Changing a minibinder against a DUF1018 domain-containing protein from Weeksellaceae

The binder covered a surface near the target's N-terminus: one face of a helix with both hydrophobic and polar side chains, a pair of arginines just beyond it, and a loop rich in serine and threonine.

Target sequence: MKTKPQLIQQLMTIVSEKYSDRNARLADFGKILGYKVISTTNLTDIELTELIHCYTTGELPNPTIYAYFENENPQHRKVLSLAKQLGWRDVEKPTFASLHILGCWIKSYRCPVAGKTLKKMEPQEVSKVIFALEQMVIKKFKR

Starting binder sequence: MSAEEAFIEDITEDVLEIIKKDPKARERGERLIAEVRKKKSIEEMFDAYAEFVALFPAELLPQ

Structure prediction before any mutation:
């Protein structure tokens, strides 16, 4: 498992040859991650890994990173619980929410918070996501 | 531009933002920037930066 400085080294090695301008580099990071990136030092290990993957393979951003969460955060736990109630469950570990399905939903037009991963959302933004998911759960069971 | 030079630029901008919010940090921040420029690896630069930011509440940090 790579440390954050190792991930930063790997990313910066790749991108320093591609960009001569910091603003252009950070703007492209933002396009890939779905939010305005103002500094490399504040990127999470998961975000750094996704950037490295995108630059080395040319593949699109993995929607799963949008659903990565902090287990200590009760709002995040609520989001994951609601995802499970919607039936968005991991194929191999069905007691867990599918981060892929949740991540796809967070990226979609149906999510009330545009352009942010769950970990980057402020508490008020996570509350909007929780409310939206609660309405979906209510609708599913009222049919 | 090298990976190290690009990262030094990122650290420099972060430190300047902190100083803007807390002018008392100017001397420490300028010293950190000078120290980071002498480091040979991103790991050393990041470790020095991490020690510096530990002195401030999260509200003063970028993002």
């Amino acid at each position: 498992m790579k440390t954050k400085p190792q991930l930063i080294q790997q990313l910066m090695t790749i991108v320093s040859e591609k960009y001569s301008d910091r603003n252009a580099r950070l703007a492209d990071f933002g396009k890939i991650l779905g939010y305005k990136v103002i500094s490399t030092t504040n990127l999470t290990d998961i975000e750094l890994t996704e950037l490295i993957h995108c630059y080395t393979t040319g593949e699109l951003p993995n929607p799963t990173i949008y659903a990565y969460f902090e287990n200590e955060n009760p709002q995040h736990r609520k989001v994951l619980s609601l995802a499970k109630q919607l039936g968005w469950r991991d194929v191999e570990k069905p007691t867990f929410a599918s981060l892929h399905i949740l991540g796809c939903w967070i990226k979609s037009y149906r999510c009330p918070v545009a352009g942010k991963t769950l970990k980057k959302m402020e508490p008020q933004e996570v509350s909007k996501v929780i409310f939206a998911l609660e309405q979906m759960v209510i609708k599913k069971f009222k049919r | 531009m090298s990976a190290e030079e690009a990262f030094i630029e990122d650290i420099t901008e972060d430190v300047l933002e902190i100083i803007k919010k807390d002018p008392k940090a100017r001397e420490r921040g300028e010293r950190l920037i000078a120290e980071v420029r002498k480091k040979k690896s991103i790991e050393e630069m990041f470790d020095a930066y991490a020690e510096f930011v530990a002195l401030f509440p999260a509200e003063l940090l970028p993002q």

All structures here were computed, and every statement about binding is a prediction drawn from a modelled interface, not a measurement. Each mutant was made from and compared with the incumbent, the best design up to that point.

1. Changing isoleucine 42 to leucine, in the binder's third helix, gave a poorer predicted binder. Both side chains lay against the target's Ile8, Gln9 and Met12, but binder Ala3 lost its backbone hydrogen bond to target Ser16. Leucine branches farther from the backbone, so this patch may be sensitive to shape.

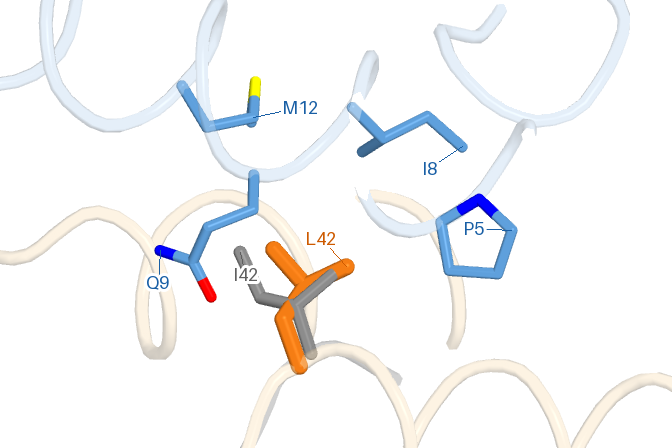
Isoleucine 42 to leucine beside target Ile8, Gln9 and Met12, with the old side chain gray, the new one orange and target residues blue. These views use one predicted model apiece and draw its polar contacts as dashes; the text counts only contacts that most of the models share.

2. With alanine 6 to phenylalanine and phenylalanine 46 to valine, the modelled interface deteriorated sharply. In the first helix, Ala6 had only grazed the target, whereas the ring reached target Met12, Ser16 and Tyr19 through Arg22. Val46 gave up target Lys4, and binder Met1 and Ala3 lost their backbone hydrogen bonds to target Ser16. The added bulk may have displaced the binder's N-terminus.

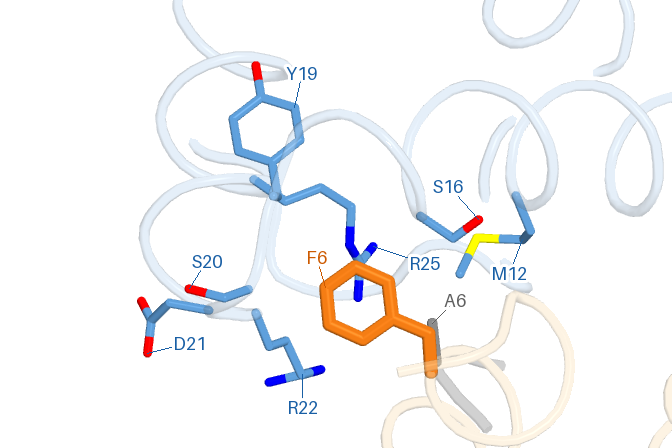
Alanine 6 to phenylalanine among target Met12, Ser16, Tyr19 and Arg22.

3. Changing aspartate 10 to serine was predicted to impair binding severely. From the first helix, Asp10 had formed salt bridges with target Arg22 and Arg25 and a hydrogen bond with target Thr40. Serine is shorter and uncharged, and the mutant could not be placed reliably on the target.

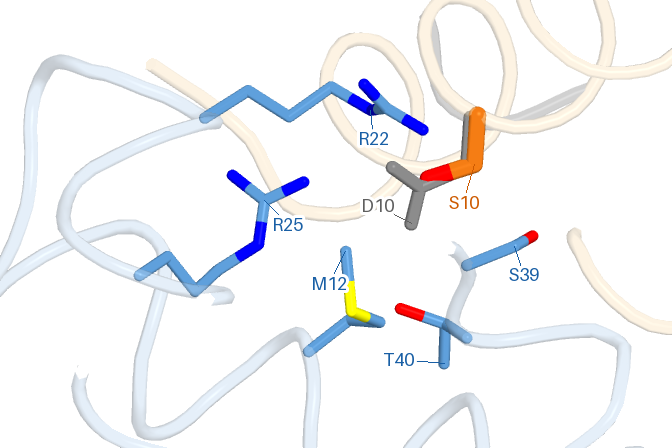
Aspartate 10 to serine, laid onto the earlier pose, near target Arg22, Arg25 and Thr40.

4. Changing aspartate 10 to valine made the modelled interaction much weaker. Again no dependable binding arrangement emerged. Since neither a polar nor a hydrophobic neutral residue could stand in, the target's arginines probably needed the negative charge.

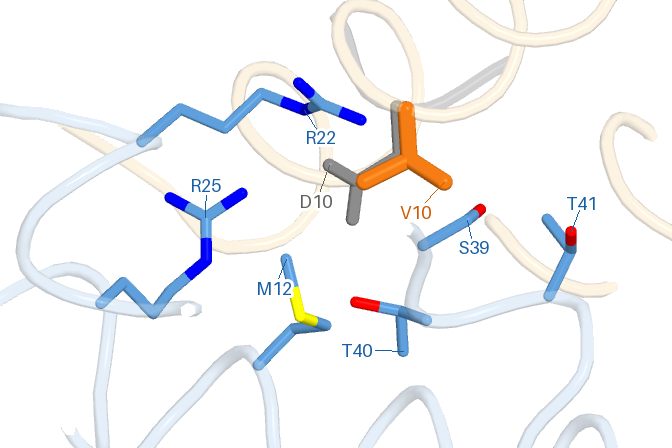
Aspartate 10 to valine, laid onto the earlier pose, near target Arg22, Arg25 and Thr40.

5. Together, glutamate 43 to alanine and phenylalanine 46 to valine left predicted binding about the same. Ala43 nearly let go of target Pro5, while Val46 kept Pro5 but lost target Lys4 and Ile8. Binder Phe7 gained packing with target Met12, and Asp10 with target Thr40, perhaps compensating. Valine's acceptance here suggested that Phe6 was the main problem in mutant 2.

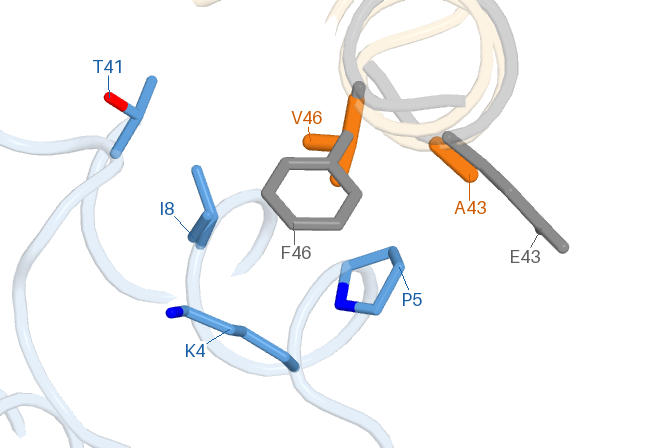
Phenylalanine 46 to valine and glutamate 43 to alanine, with target Lys4, Pro5 and Ile8.

6. Changing arginine 37 to lysine made little difference to the modelled interaction. This second-helix position had no lasting contact with the target in either form, and its positive charge was preserved.

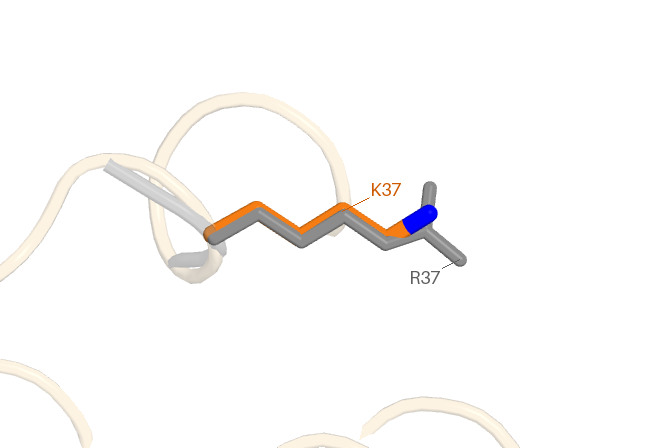
Arginine 37 to lysine, with no target residue close enough to draw.

7. Changing methionine 1 to arginine produced a better predicted binder, which became the incumbent. Either residue at the binder's N-terminus made a backbone hydrogen bond to target Ser16, so the contacts did not explain the gain.

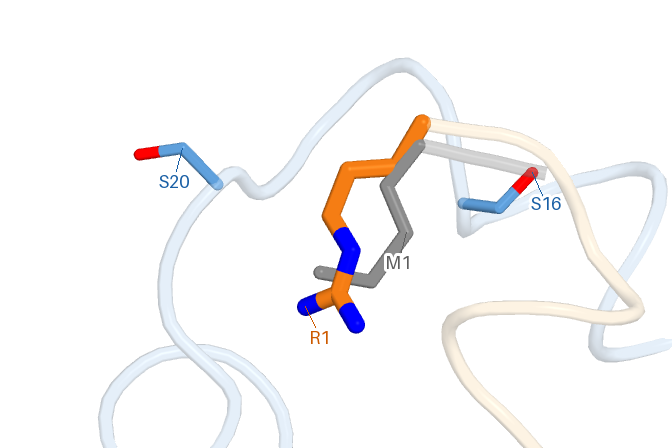
Methionine 1 to arginine near target Ser16 and Ser20.

8. With isoleucine 42 to valine and phenylalanine 46 to tyrosine, the modelled interface improved, and both changes joined Arg1 in the new incumbent. Val42 retained the target's Ile8, Gln9 and Met12 and added a backbone hydrogen bond to Gln9. Tyr46 covered target Lys4, Pro5 and Ile8, as phenylalanine had. Binder Glu43 gained packing with target Gln6 and Gln9 and a backbone hydrogen bond to the latter, though binder Gln63 left target Ile38. The smaller valine may have let the third helix settle closer, but neither change was tested alone.

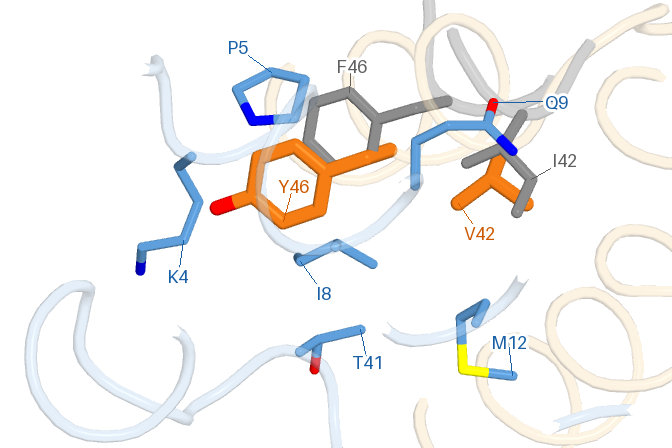
Isoleucine 42 to valine and phenylalanine 46 to tyrosine, with target Lys4, Pro5, Ile8, Gln9 and Met12.

9. Combining arginine 1 to methionine with tyrosine 46 to leucine gave a far poorer predicted binder. Met1 kept the bond to target Ser16, but Leu46 missed target Lys4. Binder Val42 lost target Met12 and its bond to Gln9, and binder Ala3 lost its bond to target Ser16. New contacts with target Gln9, Thr13 and Arg25 suggested a shifted fit. Undoing Arg1 probably contributed to the decline.

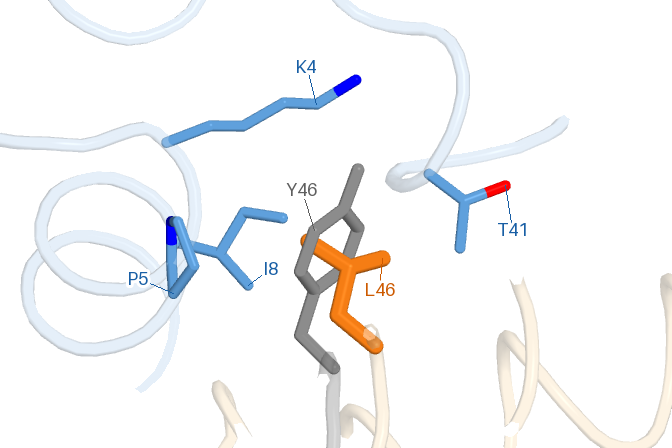
Tyrosine 46 to leucine beside target Lys4, Pro5 and Ile8.

10. After serine 2 to glutamine and phenylalanine 7 to leucine, the modelled interaction got much weaker. Gln2, like serine, only brushed the target. Phe7, in the first helix, had spanned target Ile8, Met12 and Thr41, whereas leucine reached only Ile8. Binder Val42 also lost target Met12, and backbone hydrogen bonds to target Ser16 and Gln9 disappeared. Removing the ring was the likelier cause, though it was not isolated.

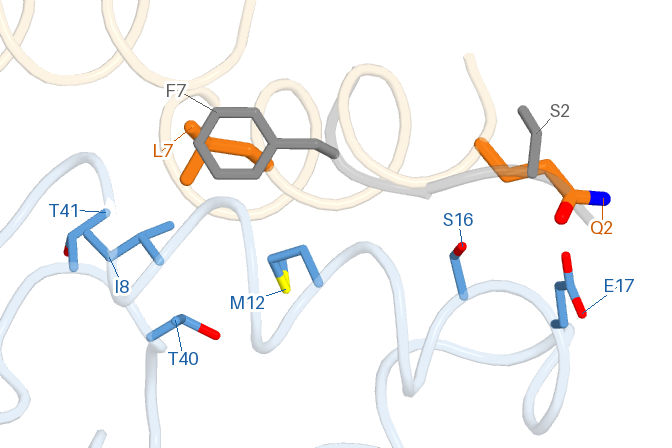
Phenylalanine 7 to leucine and serine 2 to glutamine, with target Ile8, Met12, Ser16, Glu17 and Thr41.

11. Changing alanine 3 to glutamine was predicted to impair binding greatly. Gln3 still lay against target Met12 and found a hydrogen bond to target Thr13, but both it and binder Arg1 lost their backbone bonds to target Ser16. A small side chain probably allowed the start of the first helix to approach closely.

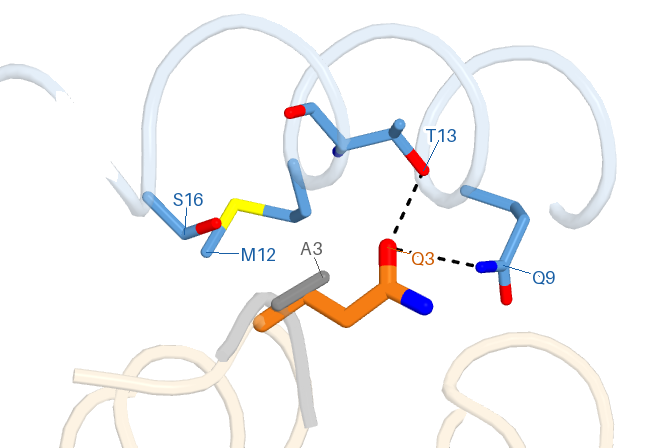
Alanine 3 to glutamine beside target Met12, Thr13 and Ser16.

12. Changing lysine 38 to glutamate left the modelled interface essentially unchanged. Neither residue engaged the target consistently from the second helix, which probably explained why even a charge reversal was tolerated.

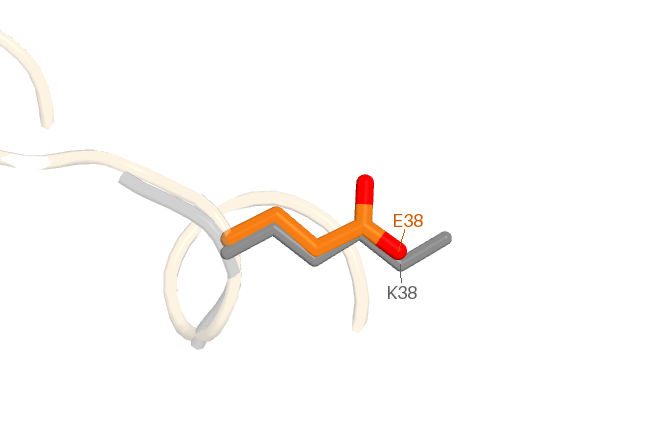
Lysine 38 to glutamate, with no target residue close enough to draw.

13. Changing glutamate 9 to lysine made the modelled interaction weaker. Both first-helix residues rested against target Arg22, but lysine put like charges together, a plausible source of repulsion. Binder Arg1 also lost its bond to target Ser16.

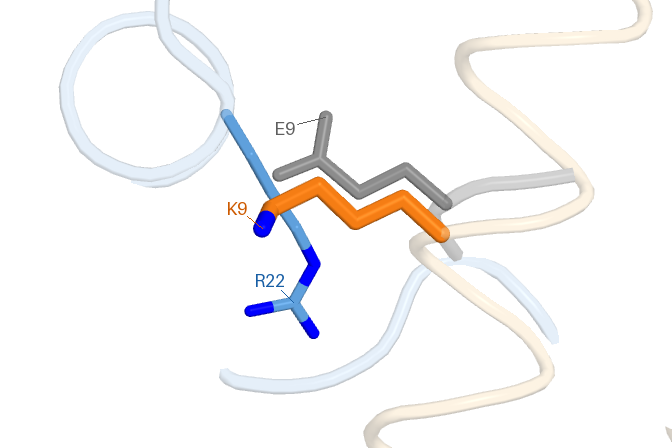
Glutamate 9 to lysine beside target Arg22.

14. Changing phenylalanine 7 to tyrosine had no clear effect on predicted binding. The ring stayed on target Ile8 and Met12, while packing against target Thr41 gave way to a hydrogen bond. Either aromatic residue appeared to fit, and Phe7 remained.

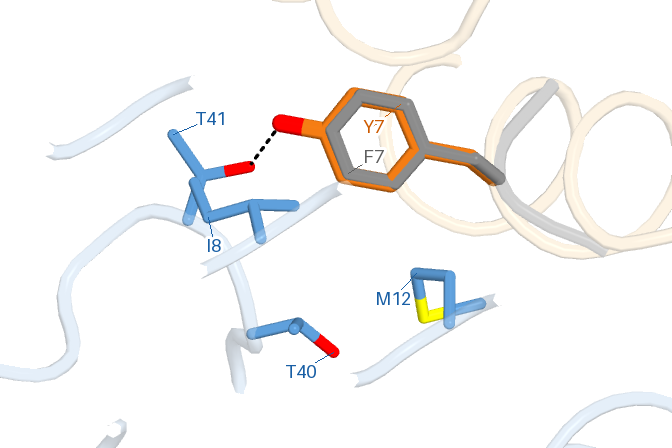
Phenylalanine 7 to tyrosine among target Ile8, Met12 and Thr41.

15. Pairing arginine 1 to methionine with aspartate 22 to leucine yielded a poorer predicted binder. Met1 preserved the backbone bond to target Ser16, and binder position 22, in a loop, stayed clear of the target. The result agreed with mutant 7's preference for arginine, although Leu22 could have contributed.

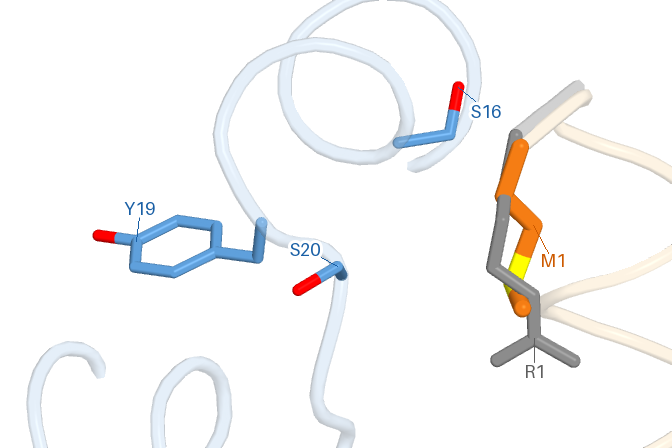
Arginine 1 to methionine near target Ser16, Tyr19 and Ser20.

16. With serine 2 to lysine and serine 41 to leucine, the modelled interaction held about level. Lys2 formed a salt bridge with target Glu17, but binder Arg1 lost its bond to target Ser16, perhaps offsetting it. Leu41, in a binder loop, merely skimmed target Gln9, as serine had.

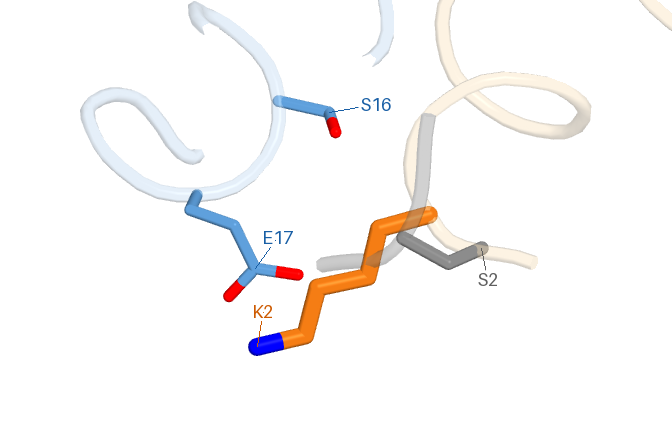
Serine 2 to lysine near target Ser16 and Glu17.

17. Changing glutamate 13 to aspartate and valine 42 to asparagine made the modelled interface deteriorate markedly. In the first helix, Asp13 kept packing on target Arg22 and added a salt bridge, but Asn42 lost target Ile8, Met12 and the backbone bond to Gln9. Binder Arg1 and Glu9 lost their target contacts, while binder Leu61 met target Tyr109, suggesting movement. A polar amide on the hydrophobic patch was the likelier cause.

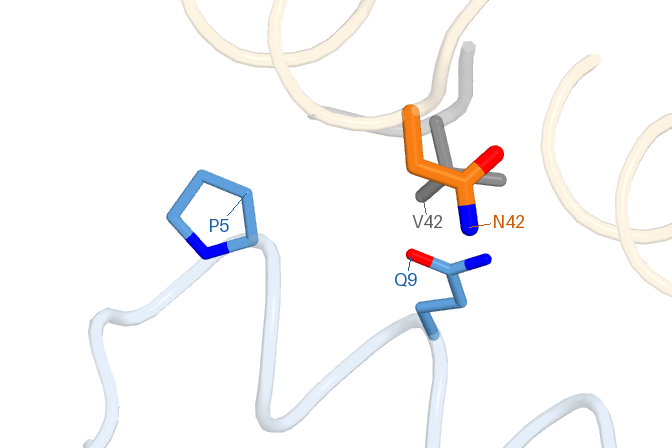
Valine 42 to asparagine, with the old binder laid onto the new pose, near target Pro5 and Gln9.

18. The combination of glutamate 13 to tyrosine and tyrosine 46 to leucine was a much poorer predicted binder. Both positions kept their target partners, although Tyr13 offered target Arg22 no negative charge. Binder Phe7 lost target Met12, Val42 lost its bond to target Gln9, and Ala3 traded its bond to target Ser16 for packing on Thr13. The Ala3 and Val42 shifts echoed mutant 9, casting suspicion on the shared Leu46.

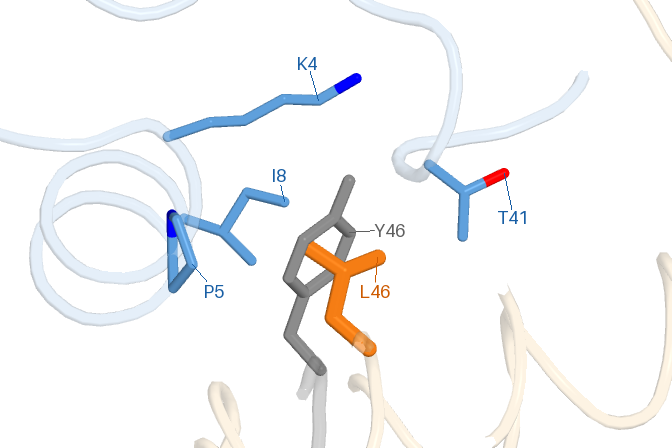
Tyrosine 46 to leucine with target Lys4, Pro5, Ile8 and Thr41.

19. Changing glutamate 9 to glutamine and tyrosine 46 to lysine was predicted to impair binding heavily. The mutant found no trustworthy position on the target. It removed a negative charge beside target Arg22 and replaced the ring over target Lys4, Pro5 and Ile8 with a positive charge, and either could have been responsible.

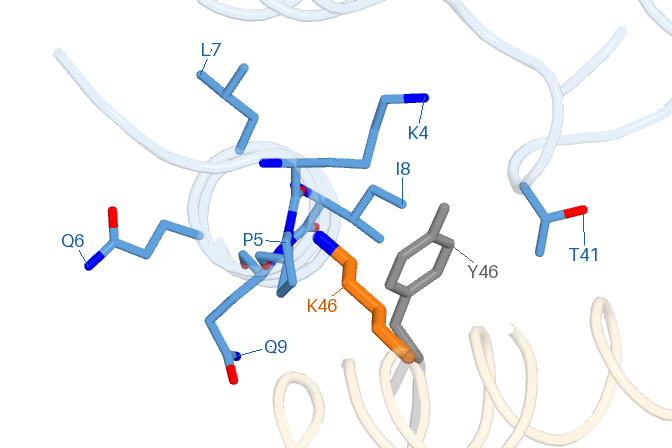
Tyrosine 46 to lysine, laid onto the earlier pose, near target Lys4, Pro5 and Ile8.

The best design was mutant 8, carrying methionine 1 to arginine, isoleucine 42 to valine and phenylalanine 46 to tyrosine. It was a far better predicted binder than the start, and its interface was modelled with confidence.

Final binder sequence: RSAEEAFIEDITEDVLEIIKKDPKARERGERLIAEVRKKKSVEEMYDAYAEFVALFPAELLPQ

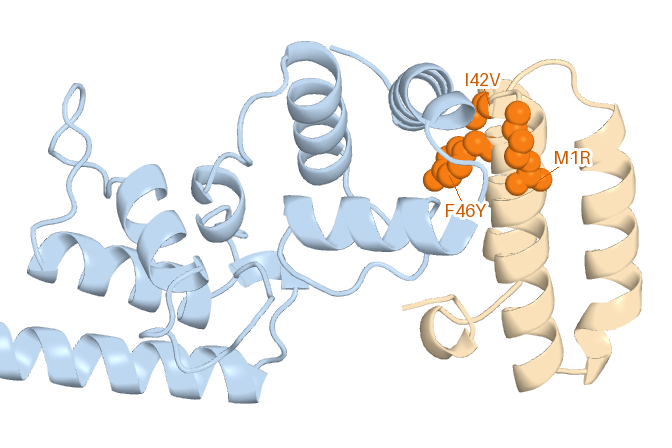
The final complex, with the target pale blue, the binder pale orange and side chains that differ from the start as orange spheres.

The predictions favored a binder that met the target's arginines with acidic residues: Asp10 above all, facing Arg22 and Arg25, with glutamate preferred to lysine at position 9. On the target's Ile8 and Met12 they favored an aromatic ring at binder position 7 and a hydrophobic, beta-branched residue at 42. Val42 with Tyr46, which covered target Lys4 and Pro5, was the best pairing tried, although a ring at 46 was not always necessary. Near target Ser16 they favored Arg1, a small residue at binder position 3 and probably another at 6. Binder Asp14, Tyr49 and Pro62 held the target loop from Ser39 to Asn42 but went untested.

The predictions argued against neutralizing Asp10, crowding the binder's N-terminal end or placing leucine at 42. Less certainly, because other changes came with them, they disfavored leucine at 7, asparagine at 42 and leucine or lysine at 46.